The target is the ORF6C domain-containing protein from Cytobacillus praedii.

Target sequence: MVTSTLHPGEQRRIRSCISQRVYELTKNRSNSSEFYKSIHRDLKVKFNVTSYKEIDRRRILVAIKFIESWRP

Starting nanobody, numbered sequentially along its chain: QVQLVESGGGLVQAGGSLRLSCAASGSISDVDIMGWYRQAPGKERELVAAIIRSGSANYADSVKGRFTISRDNAKNTVYLQMNSLKPEDTAVYYCNFKDFDWDSGDVTVSDYWGKGTPVTVSS

A model of the two together, with the target as the first chain:
Amino acid sequence: MVTSTLHPGEQRRIRSCISQRVYELTKNRSNSSEFYKSIHRDLKVKFNVTSYKEIDRRRILVAIKFIESWRP
Amino acid sequence: QVQLVESGGGLVQAGGSLRLSCAASGSISDVDIMGWYRQAPGKERELVAAIIRSGSANYADSVKGRFTISRDNAKNTVYLQMNSLKPEDTAVYYCNFKDFDWDSGDVTVSDYWGKGTPVTVSS
Repeated sequence: MVTSTLHPGEQRRIRSCISQRVYELTKNRSNSSEFYKSIHRDLKVKFNVTSYKEIDRRRILVAIKFIESWRP
Repeated sequence: QVQLVESGGGLVQAGGSLRLSCAASGSISDVDIMGWYRQAPGKERELVAAIIRSGSANYADSVKGRFTISRDNAKNTVYLQMNSLKPEDTAVYYCNFKDFDWDSGDVTVSDYWGKGTPVTVSS
């Protein structure tokens, strides 16, 4: 078990950040599911993890900046 | 099993107001998008308004300035304040919750729909 991964509150923060970014790009229109999939995939690649929950909690601000600037 | 329960619909005169509510019965942990759709007889269901967890919201052009969507995250409840109602707003209004599961490599979405609450706006 990796004790330095995101805690539940930090996981919620990441999800909220993704939702805000997808909202900015799509305004909740029908293609938003594709954007959720793409940003989640790119986040996993950026941090070399198999789930966003496994991101090192010390890097949460790096993850947030990545999300906020993310484009498909 | 999650059920969405709408309330607040009914008959109202043009120019009047209604406030719709929709709450989840049962345990639902992480609703990302809450929204209201409507369907008038003989027409396709259309998005009225949607709101994400942070409170950012979007509206159909036909209701912008007259309707306000809001949410209470602690209660898993979404609201639609409908002001300056017009006969064209007559429809069955449905709430929709979208819960995104981001585990296991793939993002999946669970859509929950209410049964609908009729709104009739008389002239």

All structures and binding effects described here are predicted by computation, and none has been measured.

What does G105P in the binder's CDR3 do? The design ranks about level with the parent, meaning the best design so far, and is set aside. Proline keeps glycine's backbone hydrogen bond to target Lys44, so the loop seems to tolerate a rigid residue here, although binder Val107 loses its packing on target Lys37.

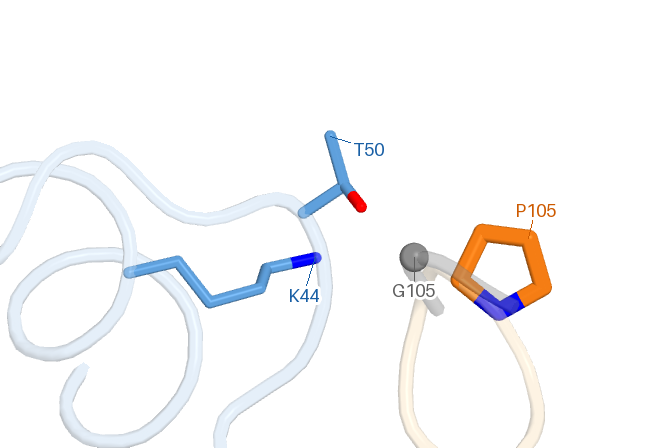
G105P near target Lys44 and Thr50, with the old side chain gray, the new one orange and target residues blue. Only one of the repeated predictions is pictured each time, with dashes for its possible hydrogen bonds; the text follows the consensus of the predictions, so the two can differ.

How does I52F in CDR2 fare? The rank hardly moves, and the parent stays. Like isoleucine, phenylalanine rests against target Ser19, Gln20 and Tyr23, but the binder shifts. Its Val109 reaches target Tyr36 while its Ala50, Ser54 and Ser56 lose contacts, which may cancel any gain.

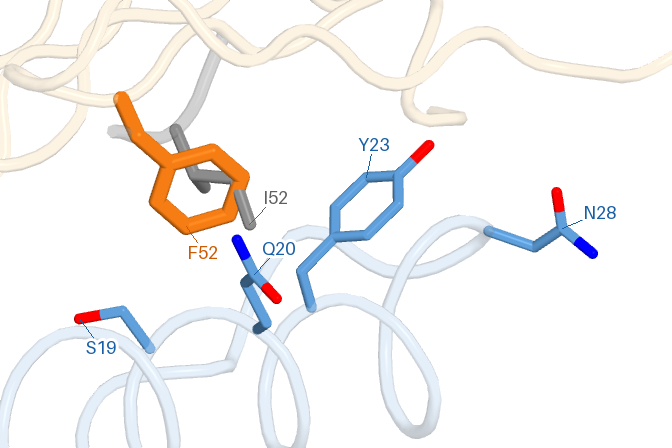
I52F with target Ser19, Gln20, Tyr23 and Asn28.

What happens with N58R + G105S, in CDR2 and CDR3? The pair ranks lower and is dropped. In the parent, Asn58 packs against target Tyr23 and hydrogen-bonds to Asn28 and the Lys27 backbone. A long, charged arginine might disrupt this, but no reliable pose emerges, and the serine could also be responsible.

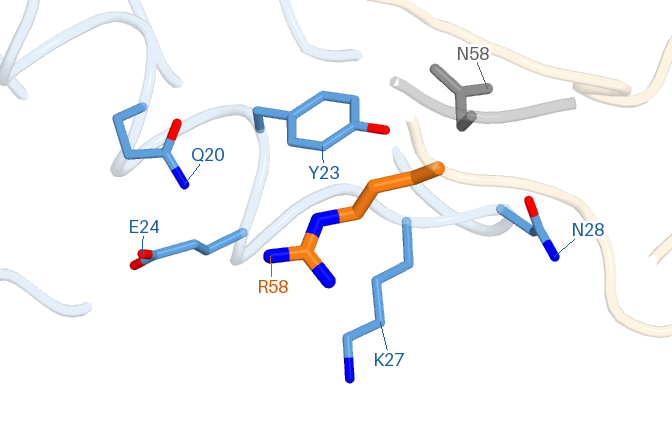
N58R with target Gln20, Tyr23, Glu24, Lys27 and Asn28.

Does A50N + S54G, both in CDR2, change the standing? It ranks about the same, so the parent remains. Asn50 only grazes target Asn28, where alanine packed, and Gly54 gives up serine's hydrogen bond to target Gln20. New binder contacts with target Ser16 and Ser19 may offset these and other losses.

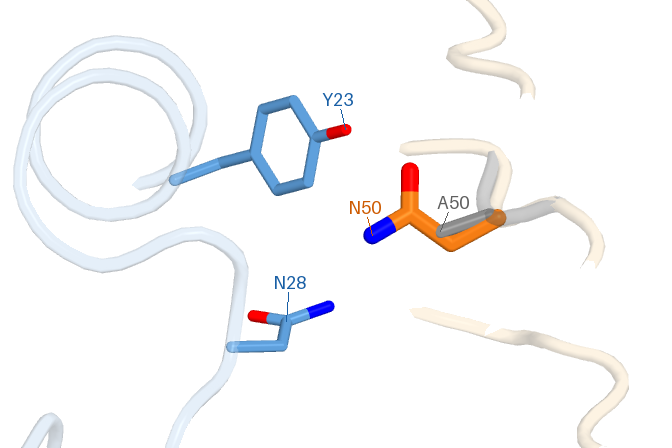
A50N with target Tyr23 and Asn28, the old binder overlaid on the new pose.

What about F100L in CDR3? This round is a tie and is not kept. Leucine covers target Tyr36 as phenylalanine did, suggesting that an aromatic ring is optional. Elsewhere, the binder gains hydrogen bonds to target Tyr23 and Asn28 but loses one to Gln20 and a salt bridge to Arg15.

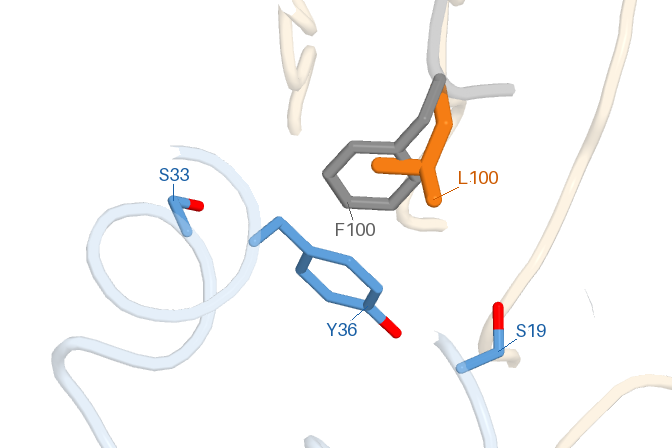
F100L with target Ser19, Ser33 and Tyr36.

Where does S56I in CDR2 land? It ranks lower, leaving the parent in place. Ser56 hydrogen-bonds to target Gln20 while lying against Tyr23. Isoleucine adds bulk and lacks the hydroxyl, which plausibly explains why no dependable pose is found.

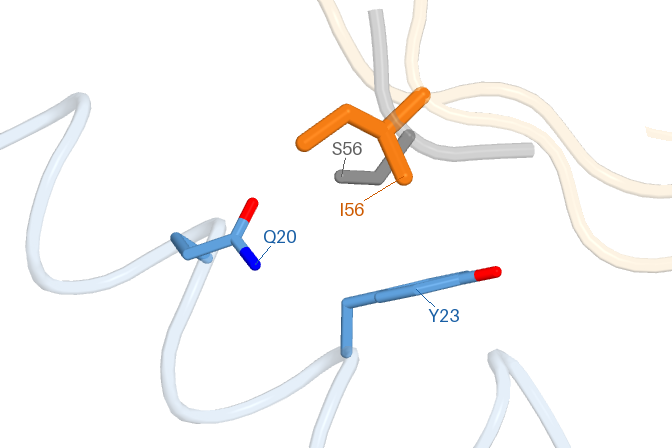
S56I with target Gln20 and Tyr23.

What follows from I33W in CDR1? The design ranks below the parent and is discarded. Ile33 packs against target Tyr36, and the much larger tryptophan may not fit, though the new pose is too uncertain to show this.

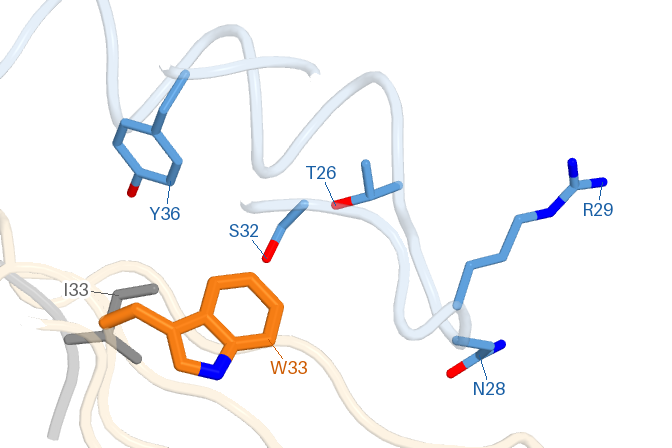
I33W with target Thr26, Asn28, Arg29, Ser32 and Tyr36.

How does S54I + F100G, in CDR2 and CDR3, compare? It ranks lower and goes no further. Isoleucine cannot make serine's hydrogen bond to target Gln20, and glycine removes the side chain covering target Tyr36. With both changed and no trustworthy pose, the cost cannot be assigned to either.

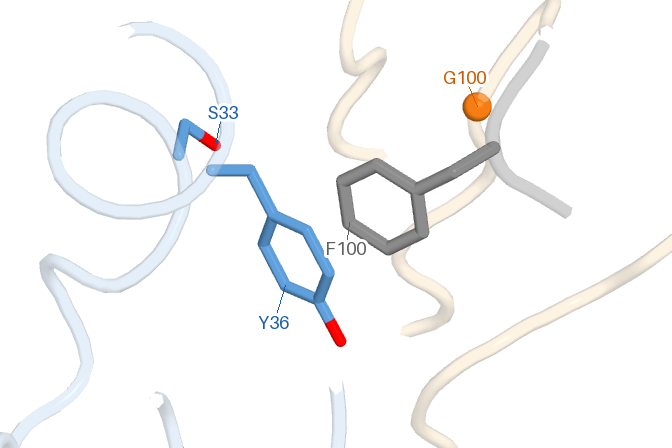
F100G with target Ser33 and Tyr36.

What comes of S54T + V107L, in CDR2 and CDR3? The pair ranks far higher and becomes the parent. Threonine keeps the hydrogen bond to target Gln20 and, with its extra methyl, also packs against Ser16. Leucine extends valine's contact with target Lys37 and His40 to Tyr36, and the backbones of binder Asp106 and Leu107 now hydrogen-bond to Lys37. A closer fit at either site, or both, could explain the gain.

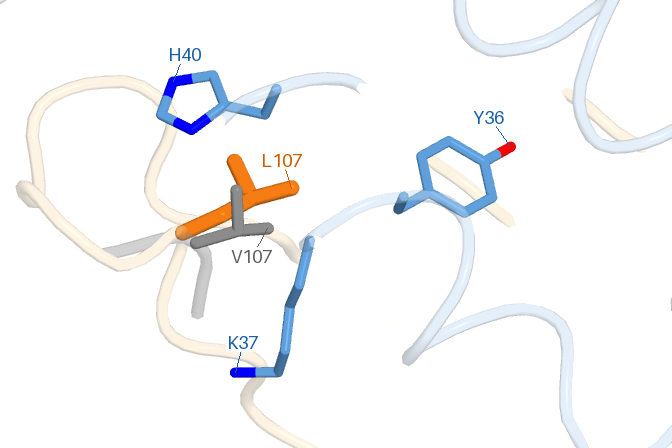
V107L with target Tyr36, Lys37 and His40.

What is the effect of R53I in CDR2? It ranks higher and is carried forward. Binder Arg53 packed against target Ser16 and Ser19, but also brought a positive charge close to target Arg15. Isoleucine only brushes the serines, so the benefit probably comes from removing repulsion.

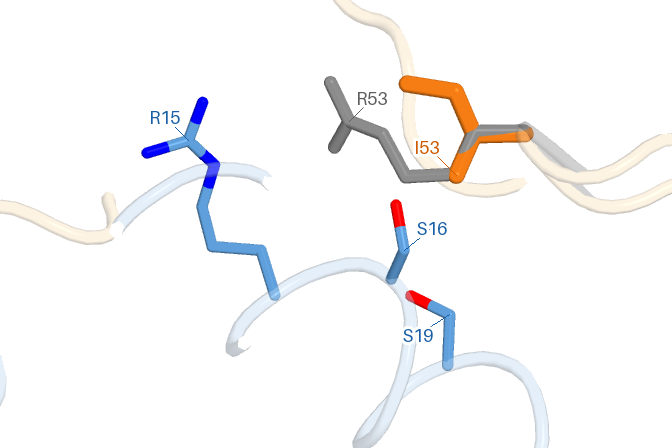
R53I with target Arg15, Ser16 and Ser19.

How does L107Y in CDR3 turn out? It ranks far lower, and leucine stays. Tyrosine still meets target Lys37 and His40 but loses the Tyr36 packing and the backbone bond to Lys37. Binder Trp102 also loses its packing on target His40, suggesting that the ring is too bulky for this shared surface.

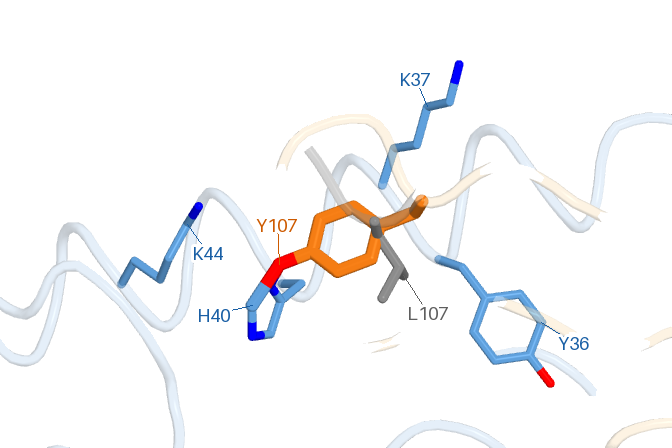
L107Y with target Tyr36, Lys37, His40 and Lys44.

Where does S56M + S104Q, in CDR2 and CDR3, rank? It falls far below the parent and is dropped. Methionine retains packing on target Tyr23 but loses the hydrogen bond to Gln20, while position 104 hardly touches the target before or after. The binder's backbone bonds to target Lys37 also disappear. The earlier S56I result points toward position 56, without excluding the glutamine.

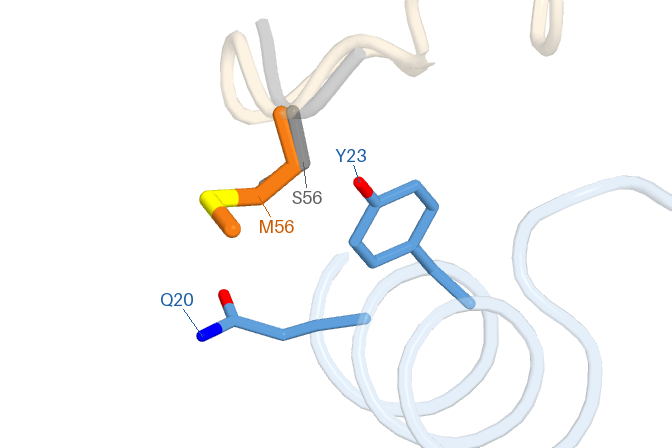
S56M with target Gln20 and Tyr23.

What does G105P + V109D, both in CDR3, produce? This design ranks higher and takes over as parent. Val109 only skimmed target Ser33 and Lys37, whereas aspartate packs against Lys37 and forms a salt bridge, although the binder's backbone bonds to that lysine are lost. Proline preserves the backbone bond to target Lys44. Since G105P alone made little difference on an earlier parent, the charge pair is the likelier cause.

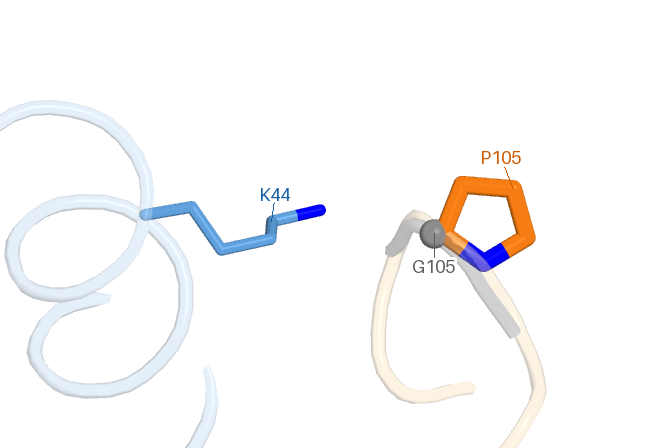
G105P with target Lys44.

Does K98L in CDR3 matter? The rank is essentially unchanged, and lysine is retained. Leucine loses lysine's hydrogen bond to target Ser33 and scarcely reaches that residue, so the bond appears to contribute little.

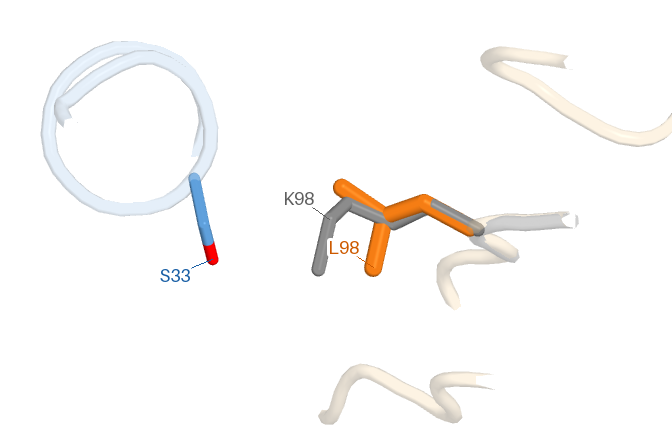
K98L with target Ser33.

How does T54Y + S104H, in CDR2 and CDR3, perform? It ranks far lower and is not adopted. Tyrosine abandons threonine's contacts with target Ser16 and Gln20 for Arg12, and the binder shifts, pulling its Ile52 and Ser56 off target Tyr23. His104, like serine, only grazes target His40. The large tyrosine is the more likely cause, though it is not tested alone.

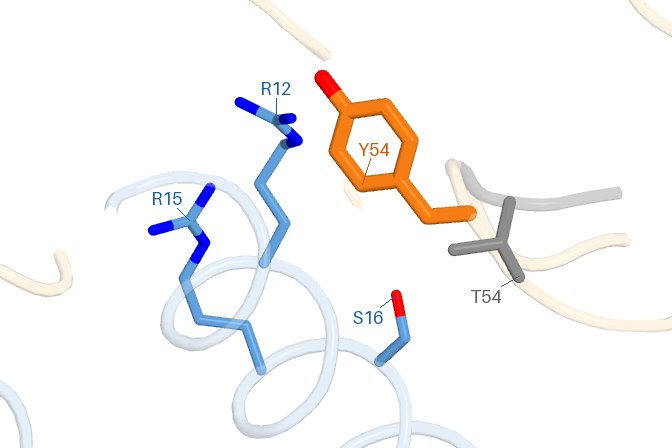
T54Y with target Arg12, Arg15 and Ser16, the old binder overlaid on the new pose.

What results from I52V + D109S, in CDR2 and CDR3? The design ranks far lower, so the parent stands. The shorter valine meets target Ser16 instead of Ser19, Gln20 and Tyr23, and serine forfeits the salt bridge to target Lys37. The pose moves, and binder Thr54 and Ser56 lose their hydrogen bonds to target Gln20. Either replacement could be responsible.

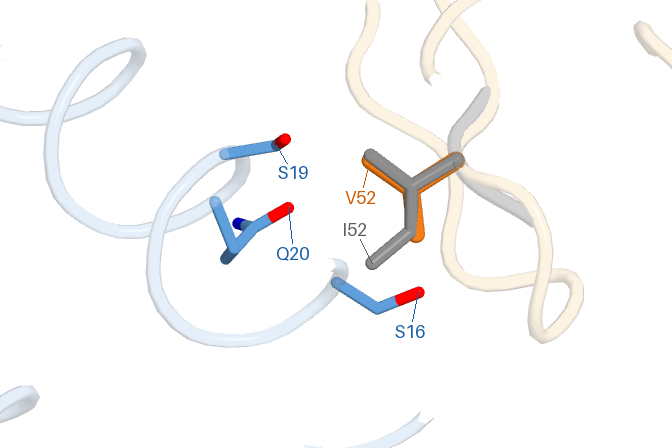
I52V with target Ser16, Ser19 and Gln20, the old binder overlaid on the new pose.

And D32N + F100I, in CDR1 and CDR3? This pair ranks far below the parent and is discarded. Asp32 touched target Ser19 and Tyr36 lightly, and asparagine makes no lasting contact. Ile100 keeps phenylalanine's packing on target Tyr36 but not Ser33. The binder shifts, its Ile33 leaving target Tyr36 and its Asp30 pairing with target Arg12 and Arg15. Leucine was tolerated at position 100, so isoleucine's branching near the backbone or the lost charge at 32 may be the problem.

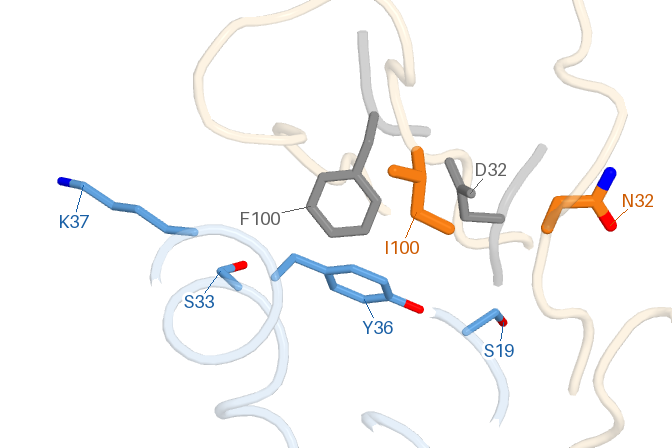
D32N + F100I with target Ser19, Ser33, Tyr36 and Lys37.

What does I53V in CDR2 change? The two designs rank about equally, and isoleucine stays. Both side chains only brush target Ser16 and Ser19, consistent with the idea that shedding arginine's charge is what counts here.

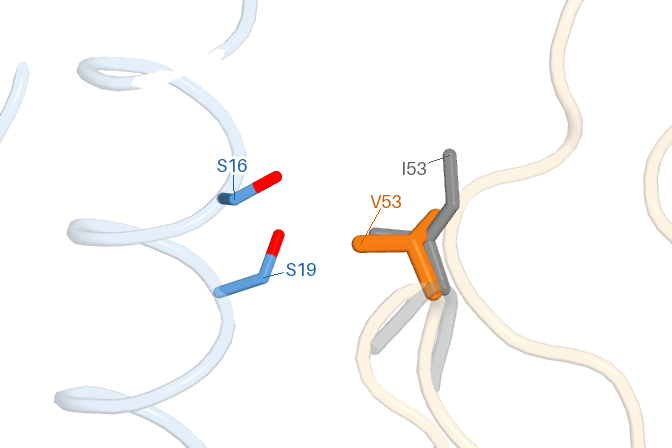
I53V with target Ser16 and Ser19.

How does D106T in CDR3 compare? It ranks alongside the parent and is not kept. Aspartate and threonine both make only marginal contact with target Lys37, so this charge seems dispensable.

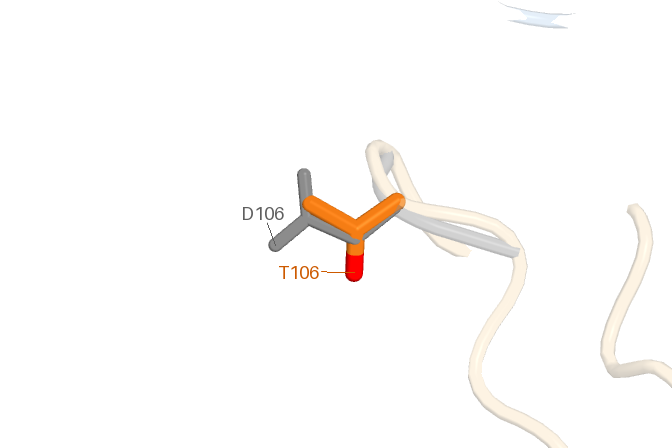
D106T, with no target residue close enough to draw.

The best design overall carries R53I + S54T + G105P + V107L + V109D and ranks far higher than the start, with a confidently predicted interface.

Final sequence: QVQLVESGGGLVQAGGSLRLSCAASGSISDVDIMGWYRQAPGKERELVAAIIITGSANYADSVKGRFTISRDNAKNTVYLQMNSLKPEDTAVYYCNFKDFDWDSPDLTDSDYWGKGTPVTVSS

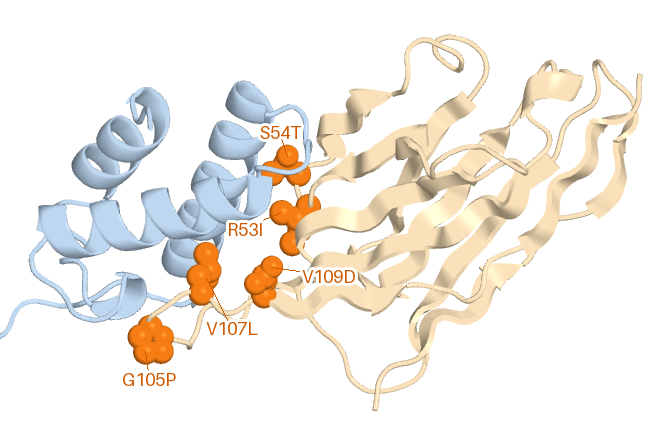
The final complex, with the target pale blue, the binder pale orange and side chains that differ from the start as orange spheres.

Against this target, the predictions favor a CDR2 fitted closely to the helix bearing Ser16, Ser19, Gln20 and Tyr23. On the binder, that means isoleucine or phenylalanine at 52, small hydroxyl side chains at 54 and 56 to hydrogen-bond with target Gln20, and an uncharged residue at 53, near target Arg15. Binder Asn58 supplies hydrogen bonds to the target loop at Lys27 and Asn28.

Around target Tyr36, the predictions favor hydrophobic binder residues: isoleucine at 33, phenylalanine or leucine at 100, and leucine at 107. Binder Trp102 spans target Arg15, Ile18, Tyr36, His40 and Tyr52, and binder Asp103 pairs with target Lys53, though neither is tested by replacement. An acidic side chain at binder position 109 appears useful for pairing with target Lys37, while positions 98, 105 and 106 allow some variation.

The predictions argue against a positive charge at binder position 53, large aromatic rings at 33 and 107, and hydrophobic replacements at 56. With less certainty, because they are tested only in pairs, they also discourage a bulky residue at 54, a shorter one at 52 and losing the charge at 109.